# Side-chain swaps in an antibody Fv against an LOR/SDH domain protein

The target was the LOR/SDH bifunctional enzyme conserved domain-containing protein from Acidimicrobiia.

Target sequence, possibly a single domain: MTAARAKLELEGHIIDSLLLAKVLDEILDAGADYQILDVVIGRARGDHSRALLALTHPEGAGALDALCSRLAGHGVRRIPDG

Starting Fv, numbered sequentially along each chain: VH: DVQLQESGPSLVKPSQTLSLTCSVTGDSVSRRAWSWIRKFPGNRLEYMGYVLGERIIIYNPSLKSRISITRDTSKNQYYLDLNSVTTEDTATYYCANLLRGYWGQGTLVTVSA VL: DIVLTQSPATLSVTPGNSVSLSCRASQSVGNDLHWYQQKSHESPRLLIKFASKLQSGIPSRFSGSGSGTDFTLSINSVETEDFGMYFCQQDNAGTVTFGGGTKLEIK

Folding the sequences together gives this model.
Amino acid sequence: MTAARAKLELEGHIIDSLLLAKVLDEILDAGADYQILDVVIGRARGDHSRALLALTHPEGAGALDALCSRLAGHGVRRIPDG
Amino acid sequence: DVQLQESGPSLVKPSQTLSLTCSVTGDSVSRRAWSWIRKFPGNRLEYMGYVLGERIIIYNPSLKSRISITRDTSKNQYYLDLNSVTTEDTATYYCANLLRGYWGQGTLVTVSA
Amino acid sequence: DIVLTQSPATLSVTPGNSVSLSCRASQSVGNDLHWYQQKSHESPRLLIKFASKLQSGIPSRFSGSGSGTDFTLSINSVETEDFGMYFCQQDNAGTVTFGGGTKLEIK
């Protein structure tokens, strides 16, 4: 199997609520890995934050797609390549 | 299995910096969220802040002017510095992976003249 | 900050009886409400995650229910080892907060 990759975006109150941490835990628990490509942290309480992630799943595109579908339930948006 | 262990002084004088170390085994401090929590006399728990991945460090706003949380991935440790302590900072300090429910044993730090 | 109000503050129970512990949030936390037990001289132990998900190794006499603002931890047929403090915790919004705790005493 060839590893599959995707870019993901998560935006909102993701830092104080630990939502970003929950998303990253779910990625690791699925046997995938991530790299944080960018993080913009809101400067005041209540401000929105945004995270851009690279996701790599060693079990290929099917496993990647299934994981991305589960993460969408948390508001994680997959960014189309190209 | 993931294990966390706090270490550091049990007695700190007012106005000094309280410094604690959390040693983690069984998981990486660079990959998940790692927190500091303290329990005051009277059983009130206070979340202090966390580190997440390589670049994210977040503090409870009530402590933001006094707290610093850092990490050393080569030692698989993360640290708490709490500046300008008073007797009101006397508490049992825990390191934890809060989302996964792993806690250290806790260390009582007394702030006293 | 989201305030979690636990009631009662102290609950005395004879072993074998069942009890319910309440946690009320000042605003909705969805199902991001978690329950801990802390016995004397021990670290907190996670019992229930996401309002109702019983954690591995926790006896089935523990259960959780609720969503939004009103949550309940139930212990069916309390045993002597259940004595201690019980805390709720939210991580849905704002900084993480804990409830003030309920002390469960064996009558």

All structures and outcomes described here were computed, and none was measured.

## CDR-H3 and CDR-L3

The first candidate, VH L99M, was predicted to be deleterious. Leucine had rested against target L18, A21 and K22, whereas methionine gave up A21 and reached D25. A branched side chain may fill this patch of helix better than a longer, flexible one.

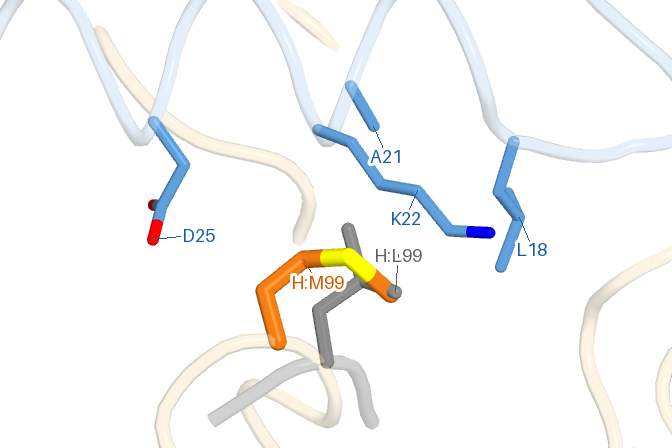
VH L99M with target L18, A21, K22 and D25, showing the old side chain in gray, the new one in orange and target residues in blue. Dashes in these pictures mark polar contacts in a single prediction; only those that persist from model to model count as bonds in the text.

With VL A93P and G94S together, predicted binding was stronger, and this candidate became the running best. Both positions only grazed the target's H13–S17 loop, before and after. Nearby, however, VL D91 gained a main-chain hydrogen bond with target L18, and VL N92 settled against target S17. Proline and the loss of a glycine may have stiffened CDR-L3 in a useful shape, although neither swap can be credited alone.

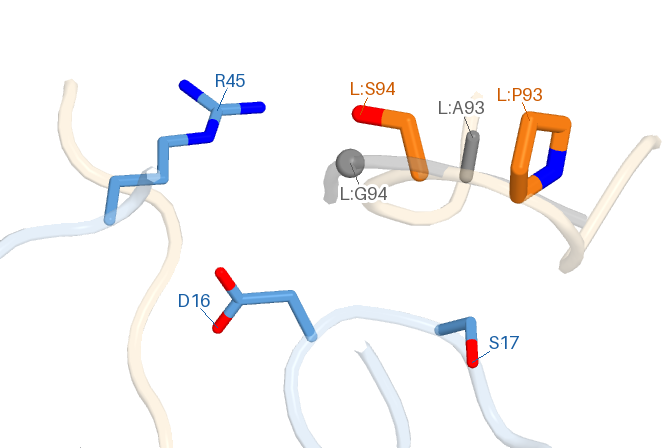
VL A93P and G94S with target D16, S17 and R45.

Pairing VH R100E with VL F50I in CDR-L2 was predicted to be deleterious. VH R100 had formed a salt bridge with target D29, and glutamate instead put a negative charge near both D25 and D29. VL I50 lost the phenylalanine's faint contact with target K22, and the two newly gained CDR-L3 contacts disappeared. Repulsion is a plausible cause, but the swaps were not separated.

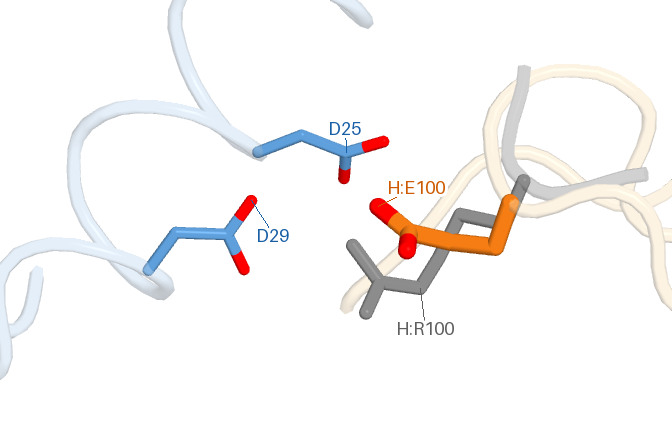
VH R100E with target D25 and D29.

Predicted binding was weaker for VH L99F combined with the reversion VL S94G. Phenylalanine kept target K22 but lost L18 and A21, and VH L52 also left A21. VL G94 made a backbone hydrogen bond to target D16, while the contacts recently gained by VL D91 and N92 were lost. As with methionine, a poorer fit at VH 99 is possible, though the reversion may have contributed.

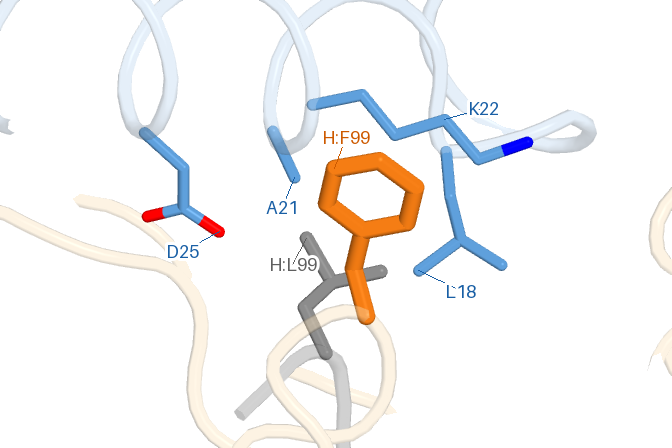
VH L99F with target L18, A21, K22 and D25.

## CDR-H1 and CDR-L3

VH R31K was predicted to be neutral and was not retained. In the running best, arginine lay against target L28 and hydrogen-bonded through its backbone to Y34. Lysine kept that bond, made further contacts with Y34 and formed a salt bridge with target D33. Arginine had done the same in the starting design, so either long, basic residue appeared to suit this strand.

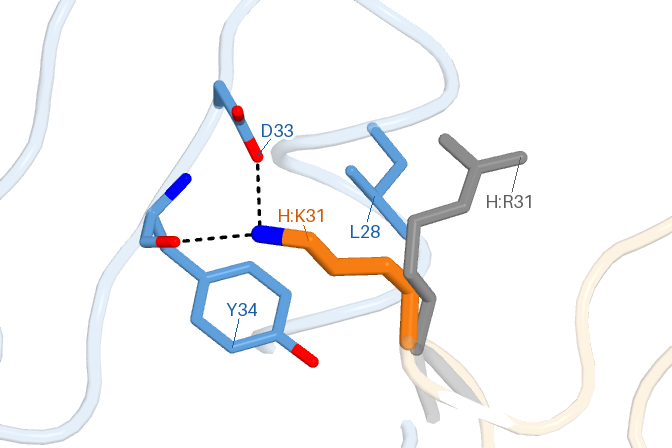
VH R31K with target L28, D33 and Y34.

Predicted binding was likewise essentially unchanged by VL T95L, which was set aside. Threonine and leucine each only brushed target D16, leaving little for a larger hydrophobic group to bury. The bond from VH R31 to target Y34 and the salt bridge from VH R100 to target D29 both dropped out without evident cost.

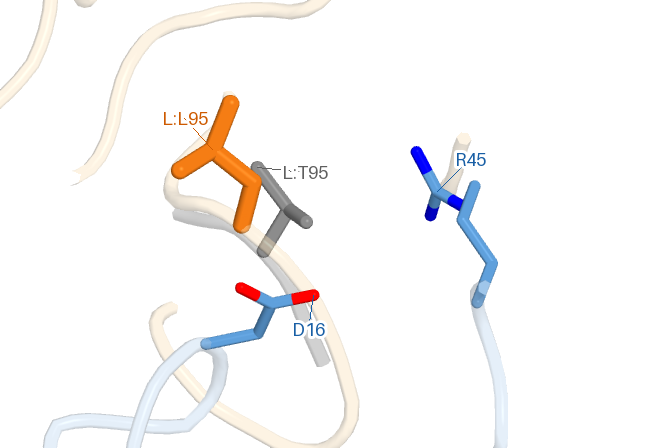
VL T95L with target D16 and R45.

The swap VL N92Y was predicted to be beneficial and joined the running best. Asparagine had packed against target S17, and tyrosine kept that contact while extending to L19. The ring probably helped by covering hydrophobic surface beyond the shorter residue's reach.

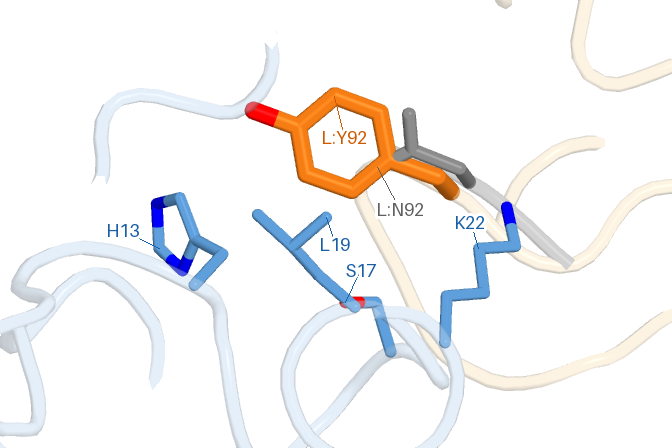
VL N92Y with target H13, S17, L19 and K22.

## CDR-H2 and CDR-H1

Predicted binding was much weaker when VH R32K was combined with VH Y50H. R32 had formed salt bridges with target D25 and D29 and lain against L28, whereas lysine scarcely reached D25. Histidine still touched target L18 but lacked tyrosine's hydrogen bond to the I15 backbone. Two CDR-L3 contacts were also lost. Although chemically conservative, both swaps shortened a polar side chain's reach, and either could have accounted for the decline.

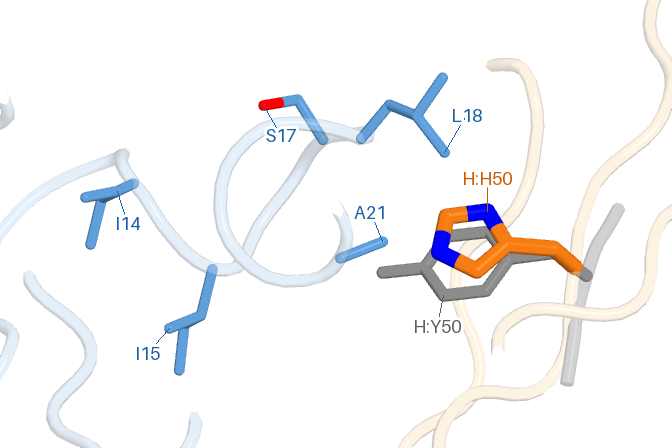
VH Y50H with target I14, I15, S17, L18 and A21.

The candidate bearing VH Y50R and G53R was predicted to be strongly deleterious. Y50 had engaged target I15 and L18, and G53 had lain just within reach of target Y34. The variant could not be placed reliably on the target, so its contacts were unknown. A charge beside hydrophobic residues, or crowding where glycine had left room, might have been responsible.

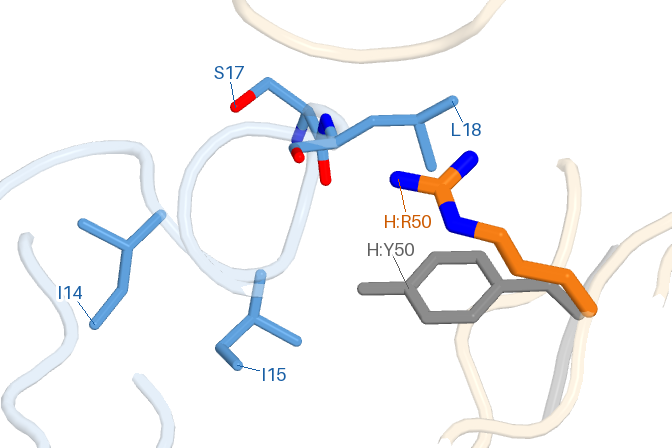
VH Y50R, with the variant overlaid on the earlier design's pose, beside target I14, I15, S17 and L18.

VH I58Y gave stronger predicted binding and was carried forward. Isoleucine had packed only against target I15, while tyrosine spanned I15 and D16. VL T95 also gained a main-chain hydrogen bond with D16. The broader ring may have seated this target loop more snugly between VH and VL.

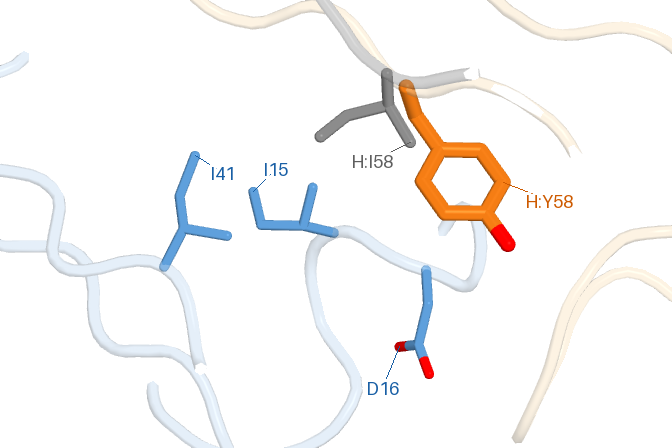
VH I58Y with target I15, D16 and I41.

## CDR-L1 and CDR-L3

Together, VL D32V and D91N were predicted to be neutral, and the running best stood. Both aspartates had formed salt bridges with target K22. Valine made no persistent contact, and asparagine exchanged its predecessor's contacts with target L18 and K22 for a hydrogen bond to the S17 backbone. VL Y92 also left target S17 and L19. New packing, including VL F50 against target K22, may have compensated, but the contacts did not clearly explain the tolerance.

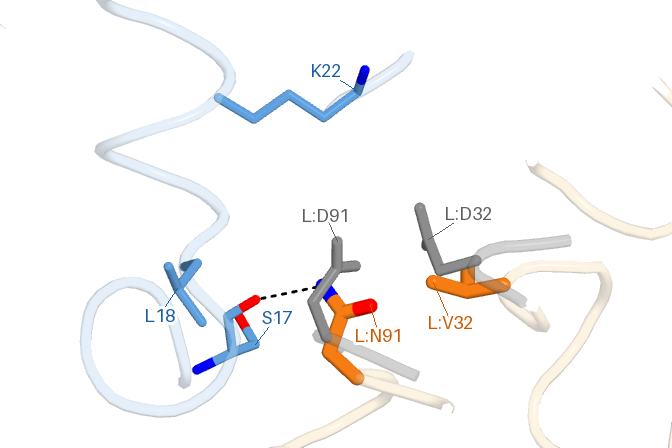
VL D32V and D91N with target S17, L18 and K22.

VL Y92H left predicted binding about the same and was not adopted. Histidine covered target S17 and L19 as tyrosine had, adding a hydrogen bond to S17. This suggested that a ring able to reach L19 mattered more than its identity.

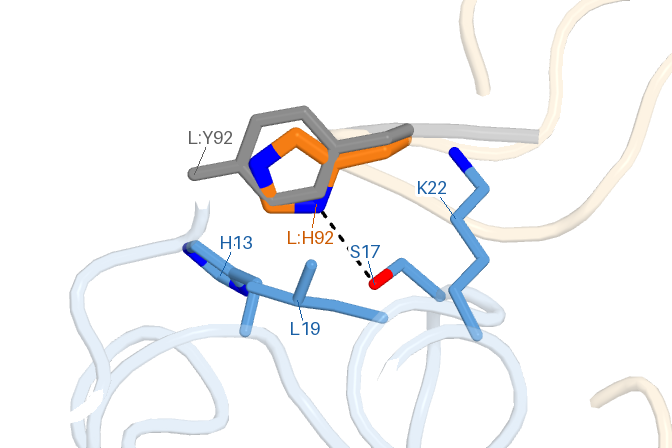
VL Y92H with target H13, S17, L19 and K22.

For VL D32N with T95A, the predicted effect was neutral, so neither was kept. Asparagine replaced the salt bridge to target K22 with a hydrogen bond. Alanine lost the main-chain bond with target D16 and only skimmed D16 and S17, while VH L52 and Y58 lost target L20 and I15, respectively. A negative charge at VL 32 again appeared dispensable.

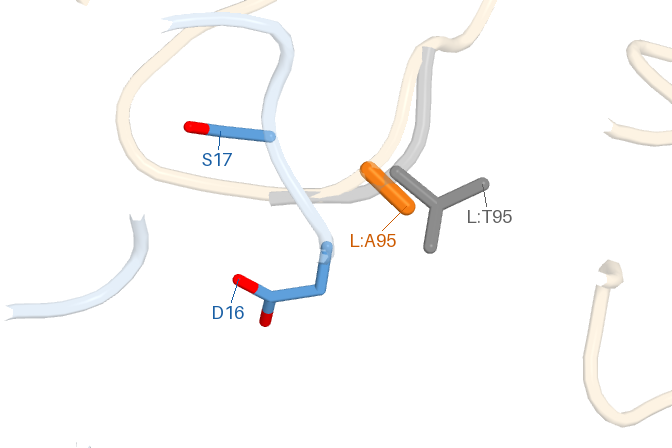
VL T95A with target D16 and S17.

## CDR-H2

VH Y58N weakened predicted binding. Asparagine retained target I15 but, like the original isoleucine, did not pack against D16. Both comparisons pointed to the value of a side chain broad enough to cover the two residues.

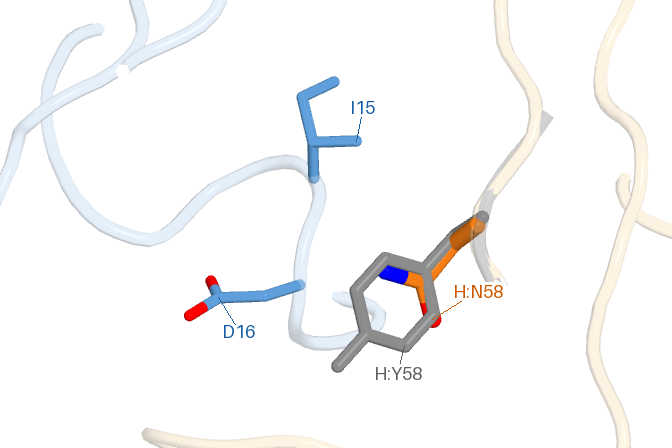
VH Y58N with target I15 and D16.

VH L52R was predicted to be highly deleterious. Leucine had nestled against target L20, A21 and L24. Arginine lost L20 but gained a salt bridge with target D25 and a hydrogen bond to Y34. The pose shifted, breaking the bonds from VH R31, R32 and Y50 to target Y34, D25 and I15, respectively, although others formed. The new polar contacts apparently could not offset placing a charge on this hydrophobic face and displacing established partners.

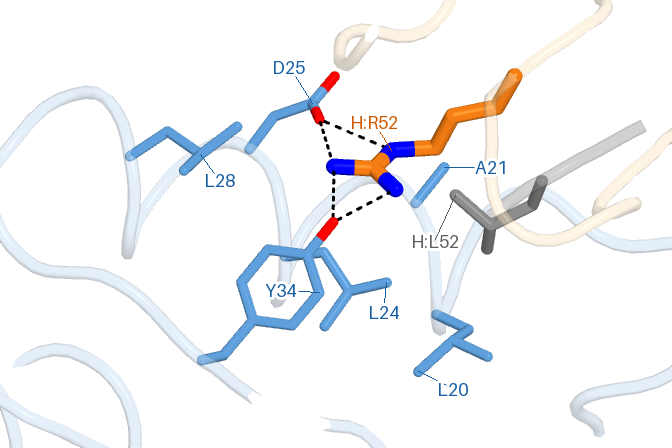
VH L52R with target L20, A21, L24, D25, L28 and Y34.

## The complete interface

The best design overall carried VH I58Y and VL N92Y, A93P and G94S. Its predicted binding was much stronger than that of the starting Fv, and its interface was modelled with confidence.

Final sequence: VH: DVQLQESGPSLVKPSQTLSLTCSVTGDSVSRRAWSWIRKFPGNRLEYMGYVLGERIIYYNPSLKSRISITRDTSKNQYYLDLNSVTTEDTATYYCANLLRGYWGQGTLVTVSA VL: DIVLTQSPATLSVTPGNSVSLSCRASQSVGNDLHWYQQKSHESPRLLIKFASKLQSGIPSRFSGSGSGTDFTLSINSVETEDFGMYFCQQDYPSTVTFGGGTKLEIK

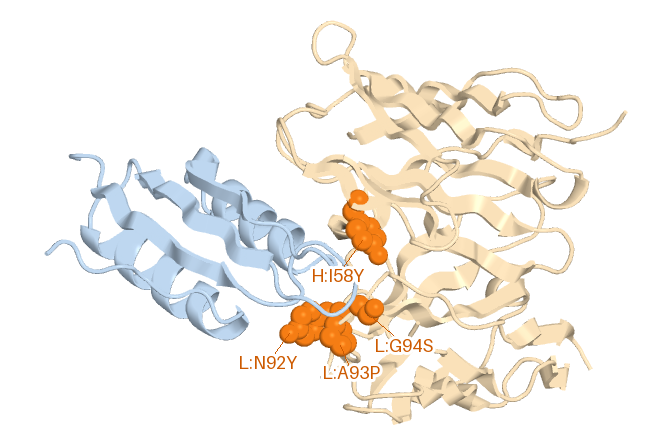
The final complex, with the target in pale blue, the Fv in pale orange and side chains differing from the start as orange spheres.

The predictions favored leucine at VH 52 and VH 99, against the target's L18–L24 surface. Along the target's I15–L19 stretch, they favored tyrosine at VH 58, tyrosine or histidine at VL 92, and the proline–serine pair at VL 93–94. VH R32, facing target D25 and D29, and VH Y50, bonded to the target I15 backbone, appeared worth preserving, although both were changed only in paired swaps. Either arginine or lysine served at VH 31, VL 95 was permissive, and the salt bridges to target K22 were replaceable.

The predictions disfavored arginine at VH 52, methionine at VH 99 and asparagine at VH 58. On the less direct evidence of paired swaps, they also argued against phenylalanine at VH 99, an acidic VH 100 near target D25 and D29, and arginines at VH 50 and VH 53.